# Point mutations in a minibinder against L-threonylcarbamoyladenylate synthase

The target, L-threonylcarbamoyladenylate synthase from a Bacteroidota bacterium, has the sequence: MENDIINSLKVLLKGGVILYPTDTIWGLGCDATNTAAIKRVYEIKRRQDKHSMLILLNSIGQLGNYVTQIPNEAIKLIESSAKPVTIIYPSAQNLPQNILADDRSIGIRITEDPFCSELISRFGKPLVSTSANLSGGRNPGNFSEIEDEVIPEADYVVRWRQNDNARSAPSTIYKVNDKDGIILIRK

The starting design is a 64-residue minibinder: SKEEAKKIADELMAIIIPIASPILKEIDEMKYKSGWKDKDDPKYIKLKAQHAFLHSLLQILVNV

The predicted pose of the binder on its target:
Amino acid sequence: MENDIINSLKVLLKGGVILYPTDTIWGLGCDATNTAAIKRVYEIKRRQDKHSMLILLNSIGQLGNYVTQIPNEAIKLIESSAKPVTIIYPSAQNLPQNILADDRSIGIRITEDPFCSELISRFGKPLVSTSANLSGGRNPGNFSEIEDEVIPEADYVVRWRQNDNARSAPSTIYKVNDKDGIILIRK
Amino acid sequence: SKEEAKKIADELMAIIIPIASPILKEIDEMKYKSGWKDKDDPKYIKLKAQHAFLHSLLQILVNV
Repeated sequence: MENDIINSLKVLLKGGVILYPTDTIWGLGCDATNTAAIKRVYEIKRRQDKHSMLILLNSIGQLGNYVTQIPNEAIKLIESSAKPVTIIYPSAQNLPQNILADDRSIGIRITEDPFCSELISRFGKPLVSTSANLSGGRNPGNFSEIEDEVIPEADYVVRWRQNDNARSAPSTIYKVNDKDGIILIRK
Repeated sequence: SKEEAKKIADELMAIIIPIASPILKEIDEMKYKSGWKDKDDPKYIKLKAQHAFLHSLLQILVNV
């Protein structure tokens, strides 16, 4: 795992793309503050649709760096949820426009995954996370389900958990509404 | 040689990364405890500057 973190960190610092395990499914990722890196991820996915992109943080403390308003209900949900949860926040800040939805919202997941948490801690910036597939493809439940076309597109493919055949599912998605309420988008 | 320069850069990155990570953790804890409000605290400002400096060194070293 240490060699994977070092190699991933070098790729991220150079604006490259990694293929990596998360607390949900395997993802393609990059520096979420790097416009060119984000564009590469869209090109790999062959998609211009921003609905499938989110960013990973490993700490609630970093959340206020990237969104201007954090409802107490969002904090309660993050702290109380036993399963991975993604929350779509309005009024993103300090992020390139090409990762934001048209209404300037951004999906964010606070991850406790050991690999992601350590990588983010050392990188000090959010990671882009999108499913490790081409647009329209099935979500891979584990590394063995990732299509052979995707693997060469990454500048680094994490070795950690490649032999883990347990199937994972995408996160639950909620959205902050206009009145600072939380609504369920995807179970 | 270029190979020797990359080796030295890798060694320096290995020294810098463990220094930078705890600083970021402390920054995050201070922000959370304050409710993401104004950060006029001199300690917070110093930590942010230290982390930003260390990260910019990593950017230089990775491109060696």

The site on the target is largely helical and draws on three stretches of sequence: L9 to K14, S59 to E79, and I120 to K125. The binder meets it with two helices and the loop between them, from which W36 reaches target I60, G61, G64, I70 and I75.

All structures and mutational effects described here come from computation, not from laboratory measurement. Each mutant is made from, and compared with, the baseline, meaning the best design up to that point.

## D10->N

Binder D10, in helix 1, forms a salt bridge with target K10. With asparagine in its place, predicted binding is weaker, and the mutant cannot be placed reliably on the target. Asparagine is similar in size but uncharged, which suggests that the negative charge matters here.

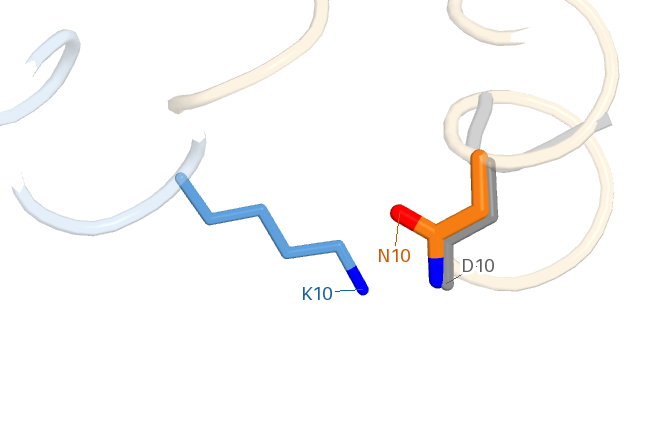
D10->N beside target K10, with the old side chain in gray, the new one in orange and the target in blue. Each close-up shows one of several predicted models, with close polar atoms joined by dashes; only those that persist from model to model count as bonds in the text.

## D28->F

Further along helix 1, D28 rests against target G61 and Q62. Its mutation to phenylalanine is strongly disfavored by the calculation. No dependable model of the complex emerges, but a bulky aromatic ring probably suits this polar spot near the target backbone less well than a short carboxylate.

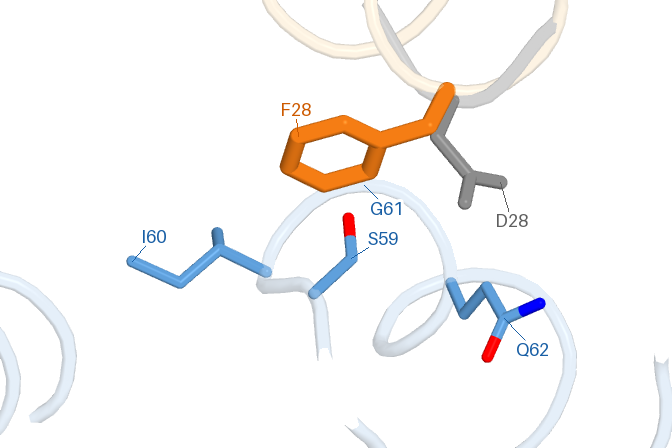
D28->F, overlaid on the earlier design's pose, with target S59, I60, G61 and Q62.

## K31->E

This mutation reverses the charge of K31, a helix 1 residue that hydrogen-bonds to target N65. The mutant is a better predicted binder and becomes the baseline. Glutamate also bonds to target N65, whose amide can both donate and accept hydrogen bonds. Since the partner is unchanged, the contacts alone do not explain the gain.

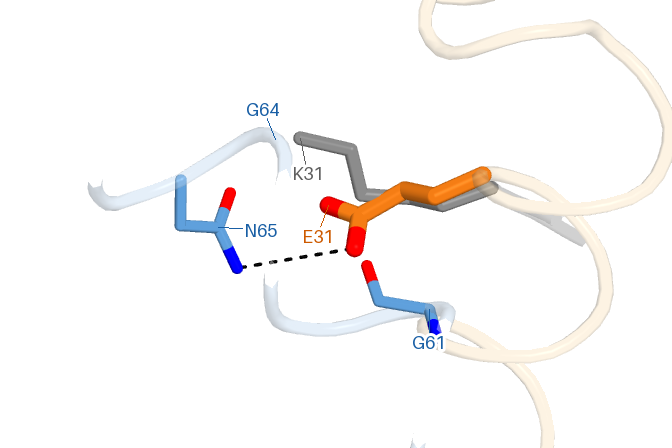
K31->E with target G61, G64 and N65.

## L24->M

L24 in helix 1 lies against target G124, in a loop. Exchanged for the more flexible methionine, it gives a mutant that comes out behind in the prediction. M24 reaches target Q62 as well as G124, and binder S21, D28 and E31 pick up contacts with target S121, S59 and G61, respectively. However, binder H55 loses its hydrogen bond to the backbone of target F123. The interface may shift into a poorer fit despite the added contacts.

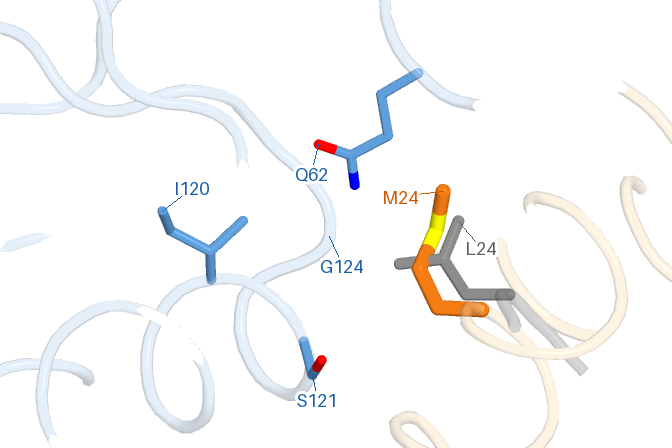
L24->M with target Q62, I120, S121 and G124.

## Y32->H

Y32 in helix 1 leans on target I60 and hydrogen-bonds to target E79. Histidine here makes a far poorer predicted binder, with no well-defined binding mode. The shorter, more polar side chain probably cannot both cover the isoleucine and reach the carboxylate, as tyrosine does with its ring and hydroxyl.

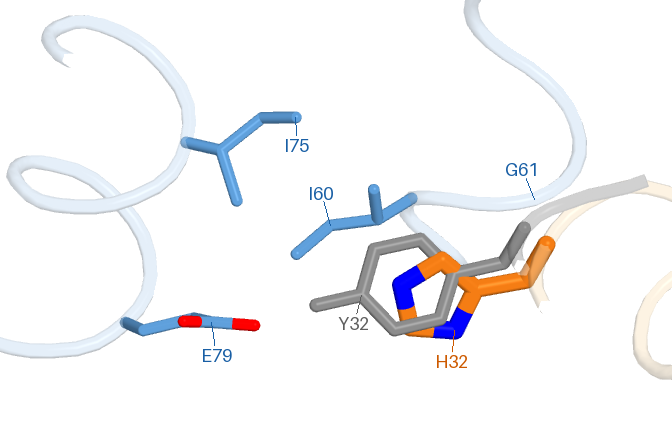
Y32->H with target I60, G61, I75 and E79.

## L24->I

Binder L24, still against target G124, is changed to its isomer isoleucine. The mutation is predicted to be deleterious, and the binder's placement becomes uncertain. Isoleucine and methionine are both hydrophobic and close to leucine in size, so the preference at this position seems to be for leucine's particular shape.

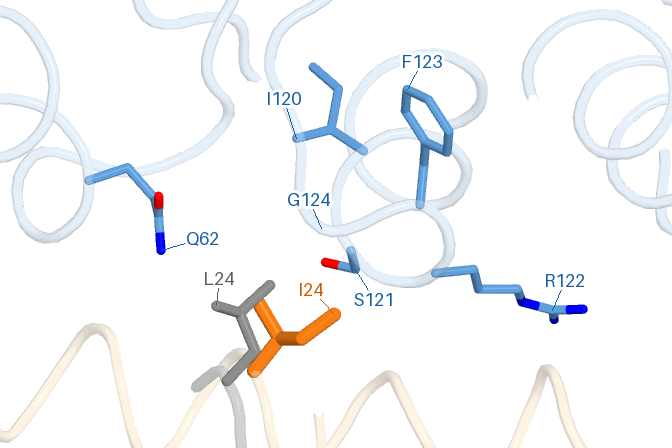
L24->I with target Q62 and I120 to G124.

## D10->P

Proline replaces binder D10, the salt-bridge partner of target K10. Predicted binding is much weaker, and no trustworthy complex is obtained. Like asparagine, proline removes the charge, but it also lacks the backbone NH used in helical hydrogen bonding, which may account for the larger penalty.

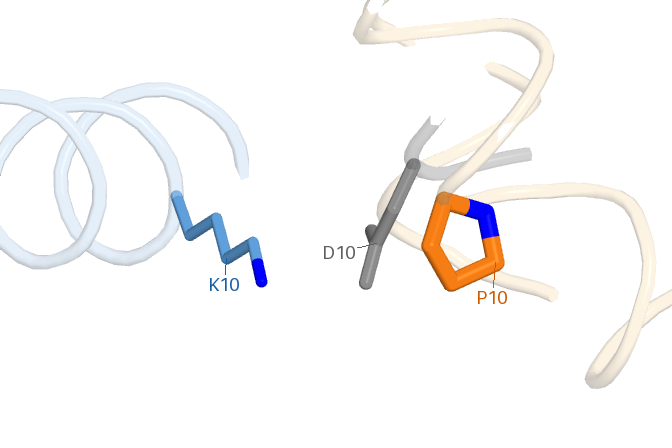
D10->P beside target K10.

## S21->V

S21 in helix 1 only grazes target S121 and R122. The valine mutant is strongly favored by the calculation and is carried forward, together with K31->E. V21 sits snugly against both target residues, while in helix 2, H55 gains contact with target K125 and L58 with target L13. Valine's methyl groups plausibly fill space that serine leaves open, helping both helices to settle on the target.

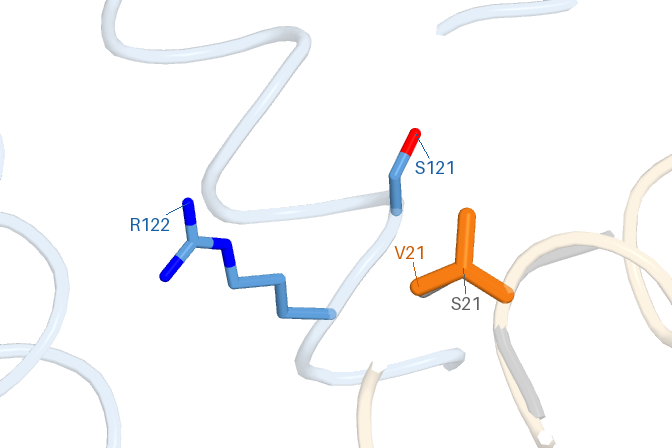
S21->V with target S121 and R122.

## V62->W

Near the end of helix 2, V62 nestles among target K10, L13 and K14. With tryptophan there, the design comes out far behind in the prediction. Its bound arrangement is unresolved, but the likely cause is steric: a niche formed by a leucine and the aliphatic parts of lysines may hold a valine yet lack room for an indole.

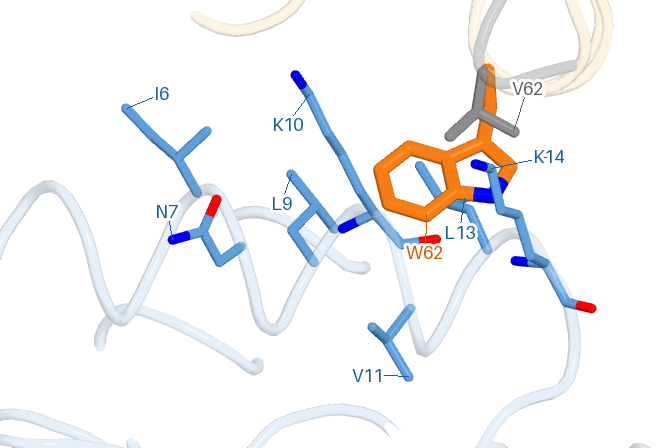
V62->W, overlaid on the earlier design's pose, with target residues including K10, L13 and K14.

## P22->K

P22 lies within helix 1 and has no persistent contact with the target. Lysine is predicted to be beneficial and joins the baseline. K22 does not engage the target either, but helix 2 gains a hydrogen bond from K48 to target N65, and packing of H51 against target G124 and H55 against target F123. The effect therefore appears indirect: removing proline may regularize helix 1 and let its neighbor seat more closely.

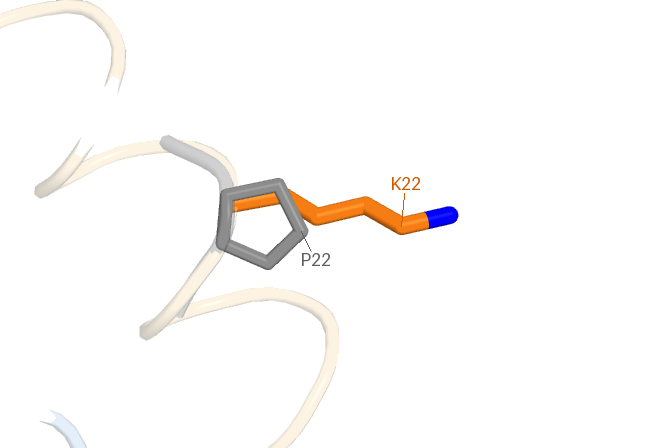
P22->K, with no target residue near enough to be shown.

## H55->L

H55 in helix 2 hydrogen-bonds to the backbone of target F123 and touches both that residue and target K125. Leucine is predicted to be neutral, and the baseline keeps histidine. L55 contacts target G124 instead, binder L24 loses its contact with that glycine, and binder Q59 recovers a hydrogen bond to the backbone of target L13 seen in the starting design. These changes seem to offset one another.

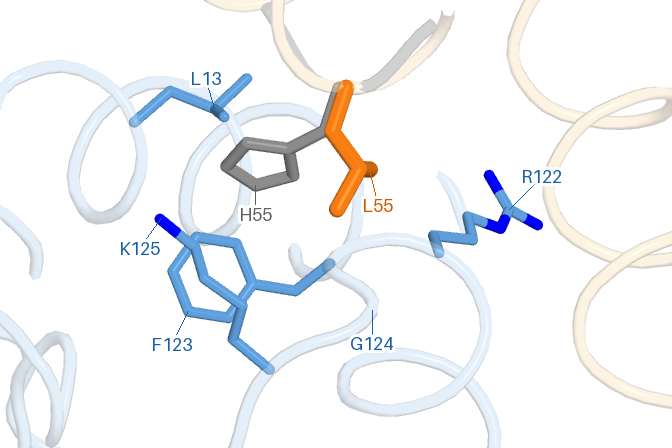
H55->L with target L13 and R122 to K125.

## A52->G

A52 in helix 2, which makes no lasting contact with the target, is shortened to glycine. Predicted binding is essentially unchanged, and the mutation is not kept. G52 likewise stays out of the interface, and glycine's usual cost to helix stability is not evident in this result.

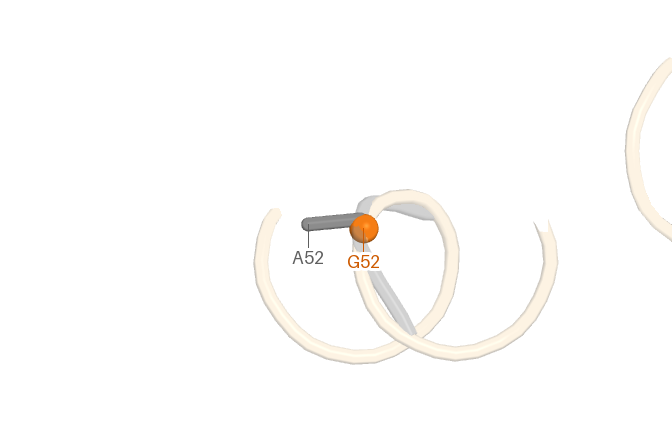
A52->G, with no target residue close enough to draw.

## A20->S

A20 in helix 1 also lacks a regular partner on the target. Serine is neither favored nor disfavored by the calculation, so alanine stays. The added hydroxyl finds no consistent target contact, which probably explains the indifference.

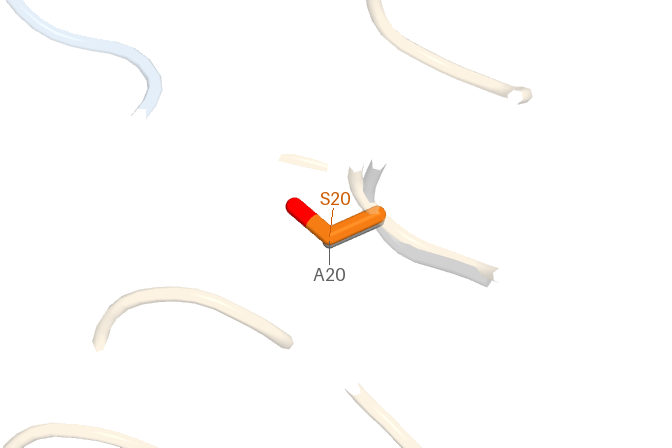
A20->S, with no target residue in drawing range.

## K46->E

The charge of K46, a helix 2 residue without sustained target contact, is reversed. The mutant comes out about level with the baseline in the prediction and is not adopted. E46 also remains unengaged, suggesting that charge here has little bearing on the interface.

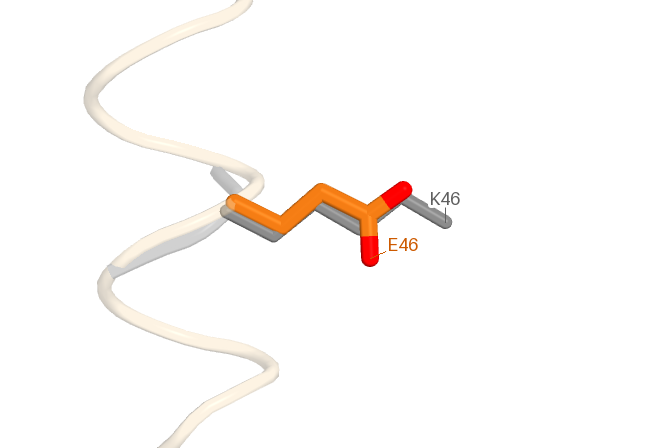
K46->E, with no target residue near enough to appear.

## E31->I

In the current baseline, binder E31 lies against target G61. Mutating it to isoleucine gives a much poorer predicted binder whose position on the target is uncertain. Lysine and glutamate both support a complex, so this spot near target N65 may need a flexible side chain with a polar tip, which the branched, nonpolar isoleucine cannot supply.

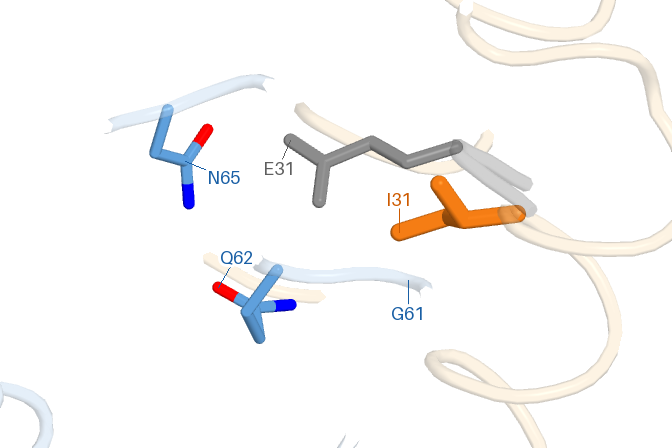
E31->I with target G61, Q62 and N65.

## H51->M

H51 in helix 2 rests on target G124. Methionine is predicted to be strongly deleterious. M51 only brushes the glycine, and binder H55, one turn away, no longer packs against target F123. The flat imidazole may both fit this target loop and support the neighboring histidine in a way that a flexible chain does not.

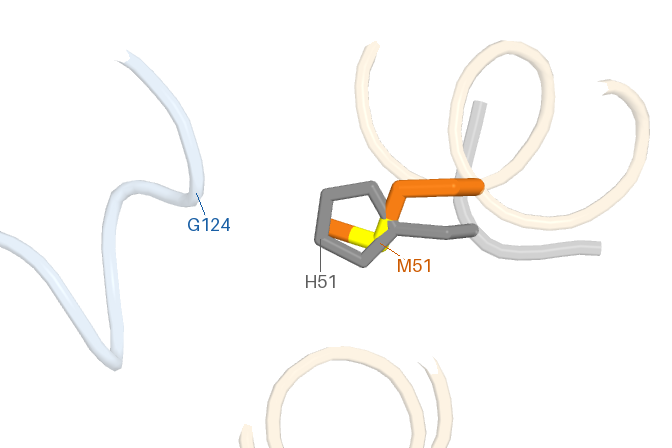
H51->M beside target G124.

## K48->R

K48 in helix 2 donates a hydrogen bond to target N65. With arginine, predicted binding is about the same, and the baseline stands. R48 bonds to target Q62 instead, apparently an even trade of one amide partner for another.

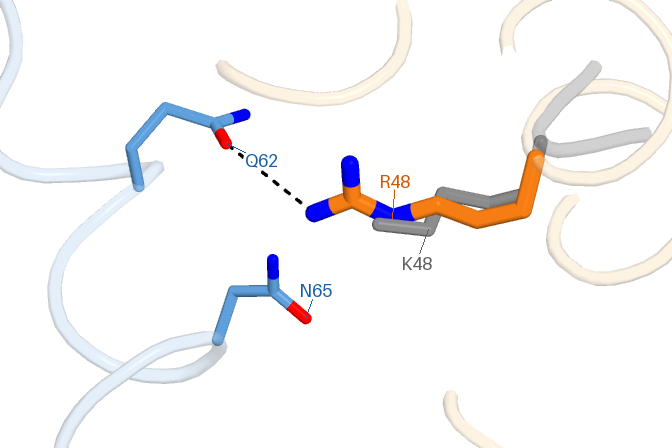
K48->R with target Q62 and N65.

## The design with S21->V, P22->K and K31->E

The best design overall carries these three mutations, of which S21->V gives the largest step. It is a far better predicted binder than the starting design, and its interface is modelled with confidence.

Its sequence is: SKEEAKKIADELMAIIIPIAVKILKEIDEMEYKSGWKDKDDPKYIKLKAQHAFLHSLLQILVNV

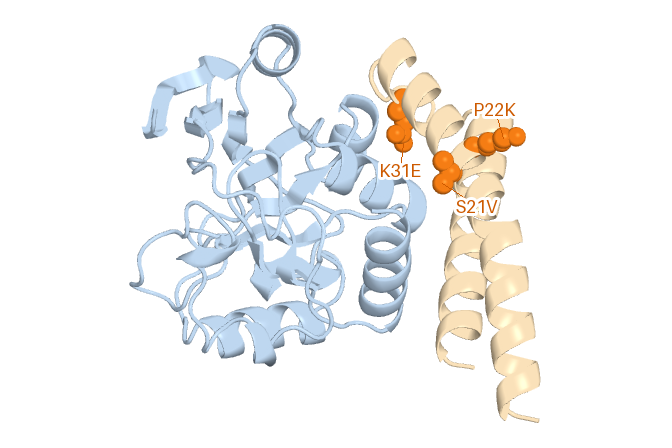
The final complex, with the target in pale blue, the binder in pale orange and the mutated side chains V21, K22 and E31 as orange spheres.

Against this target, the predictions favor closely fitted nonpolar side chains: V21 against target S121 and R122, L24 against target G124, and the compact V62 among target K10, L13 and K14. Rings are preferred at binder Y32, which spans target I60 and E79, and at binder H51, over target G124. Binder I17, W36 and L58 also contribute packing in the model, although no mutant tests them.

Among the polar positions, the predictions favor an acidic D10 opposite target K10, a small D28 that hydrogen-bonds to target S59 and Q62, and E31 beside target G61. Binder position 48 accepts lysine or arginine, position 55 accepts histidine or leucine, and positions 20, 46 and 52 tolerate the mutations tried.

The calculations argue against proline at binder positions 10 and 22 in helix 1, large aromatics at 28 and 62, and isoleucine at 31. They also disfavor seemingly conservative mutations at 10, 24 and 32, where charge, shape and reach, respectively, appear to matter.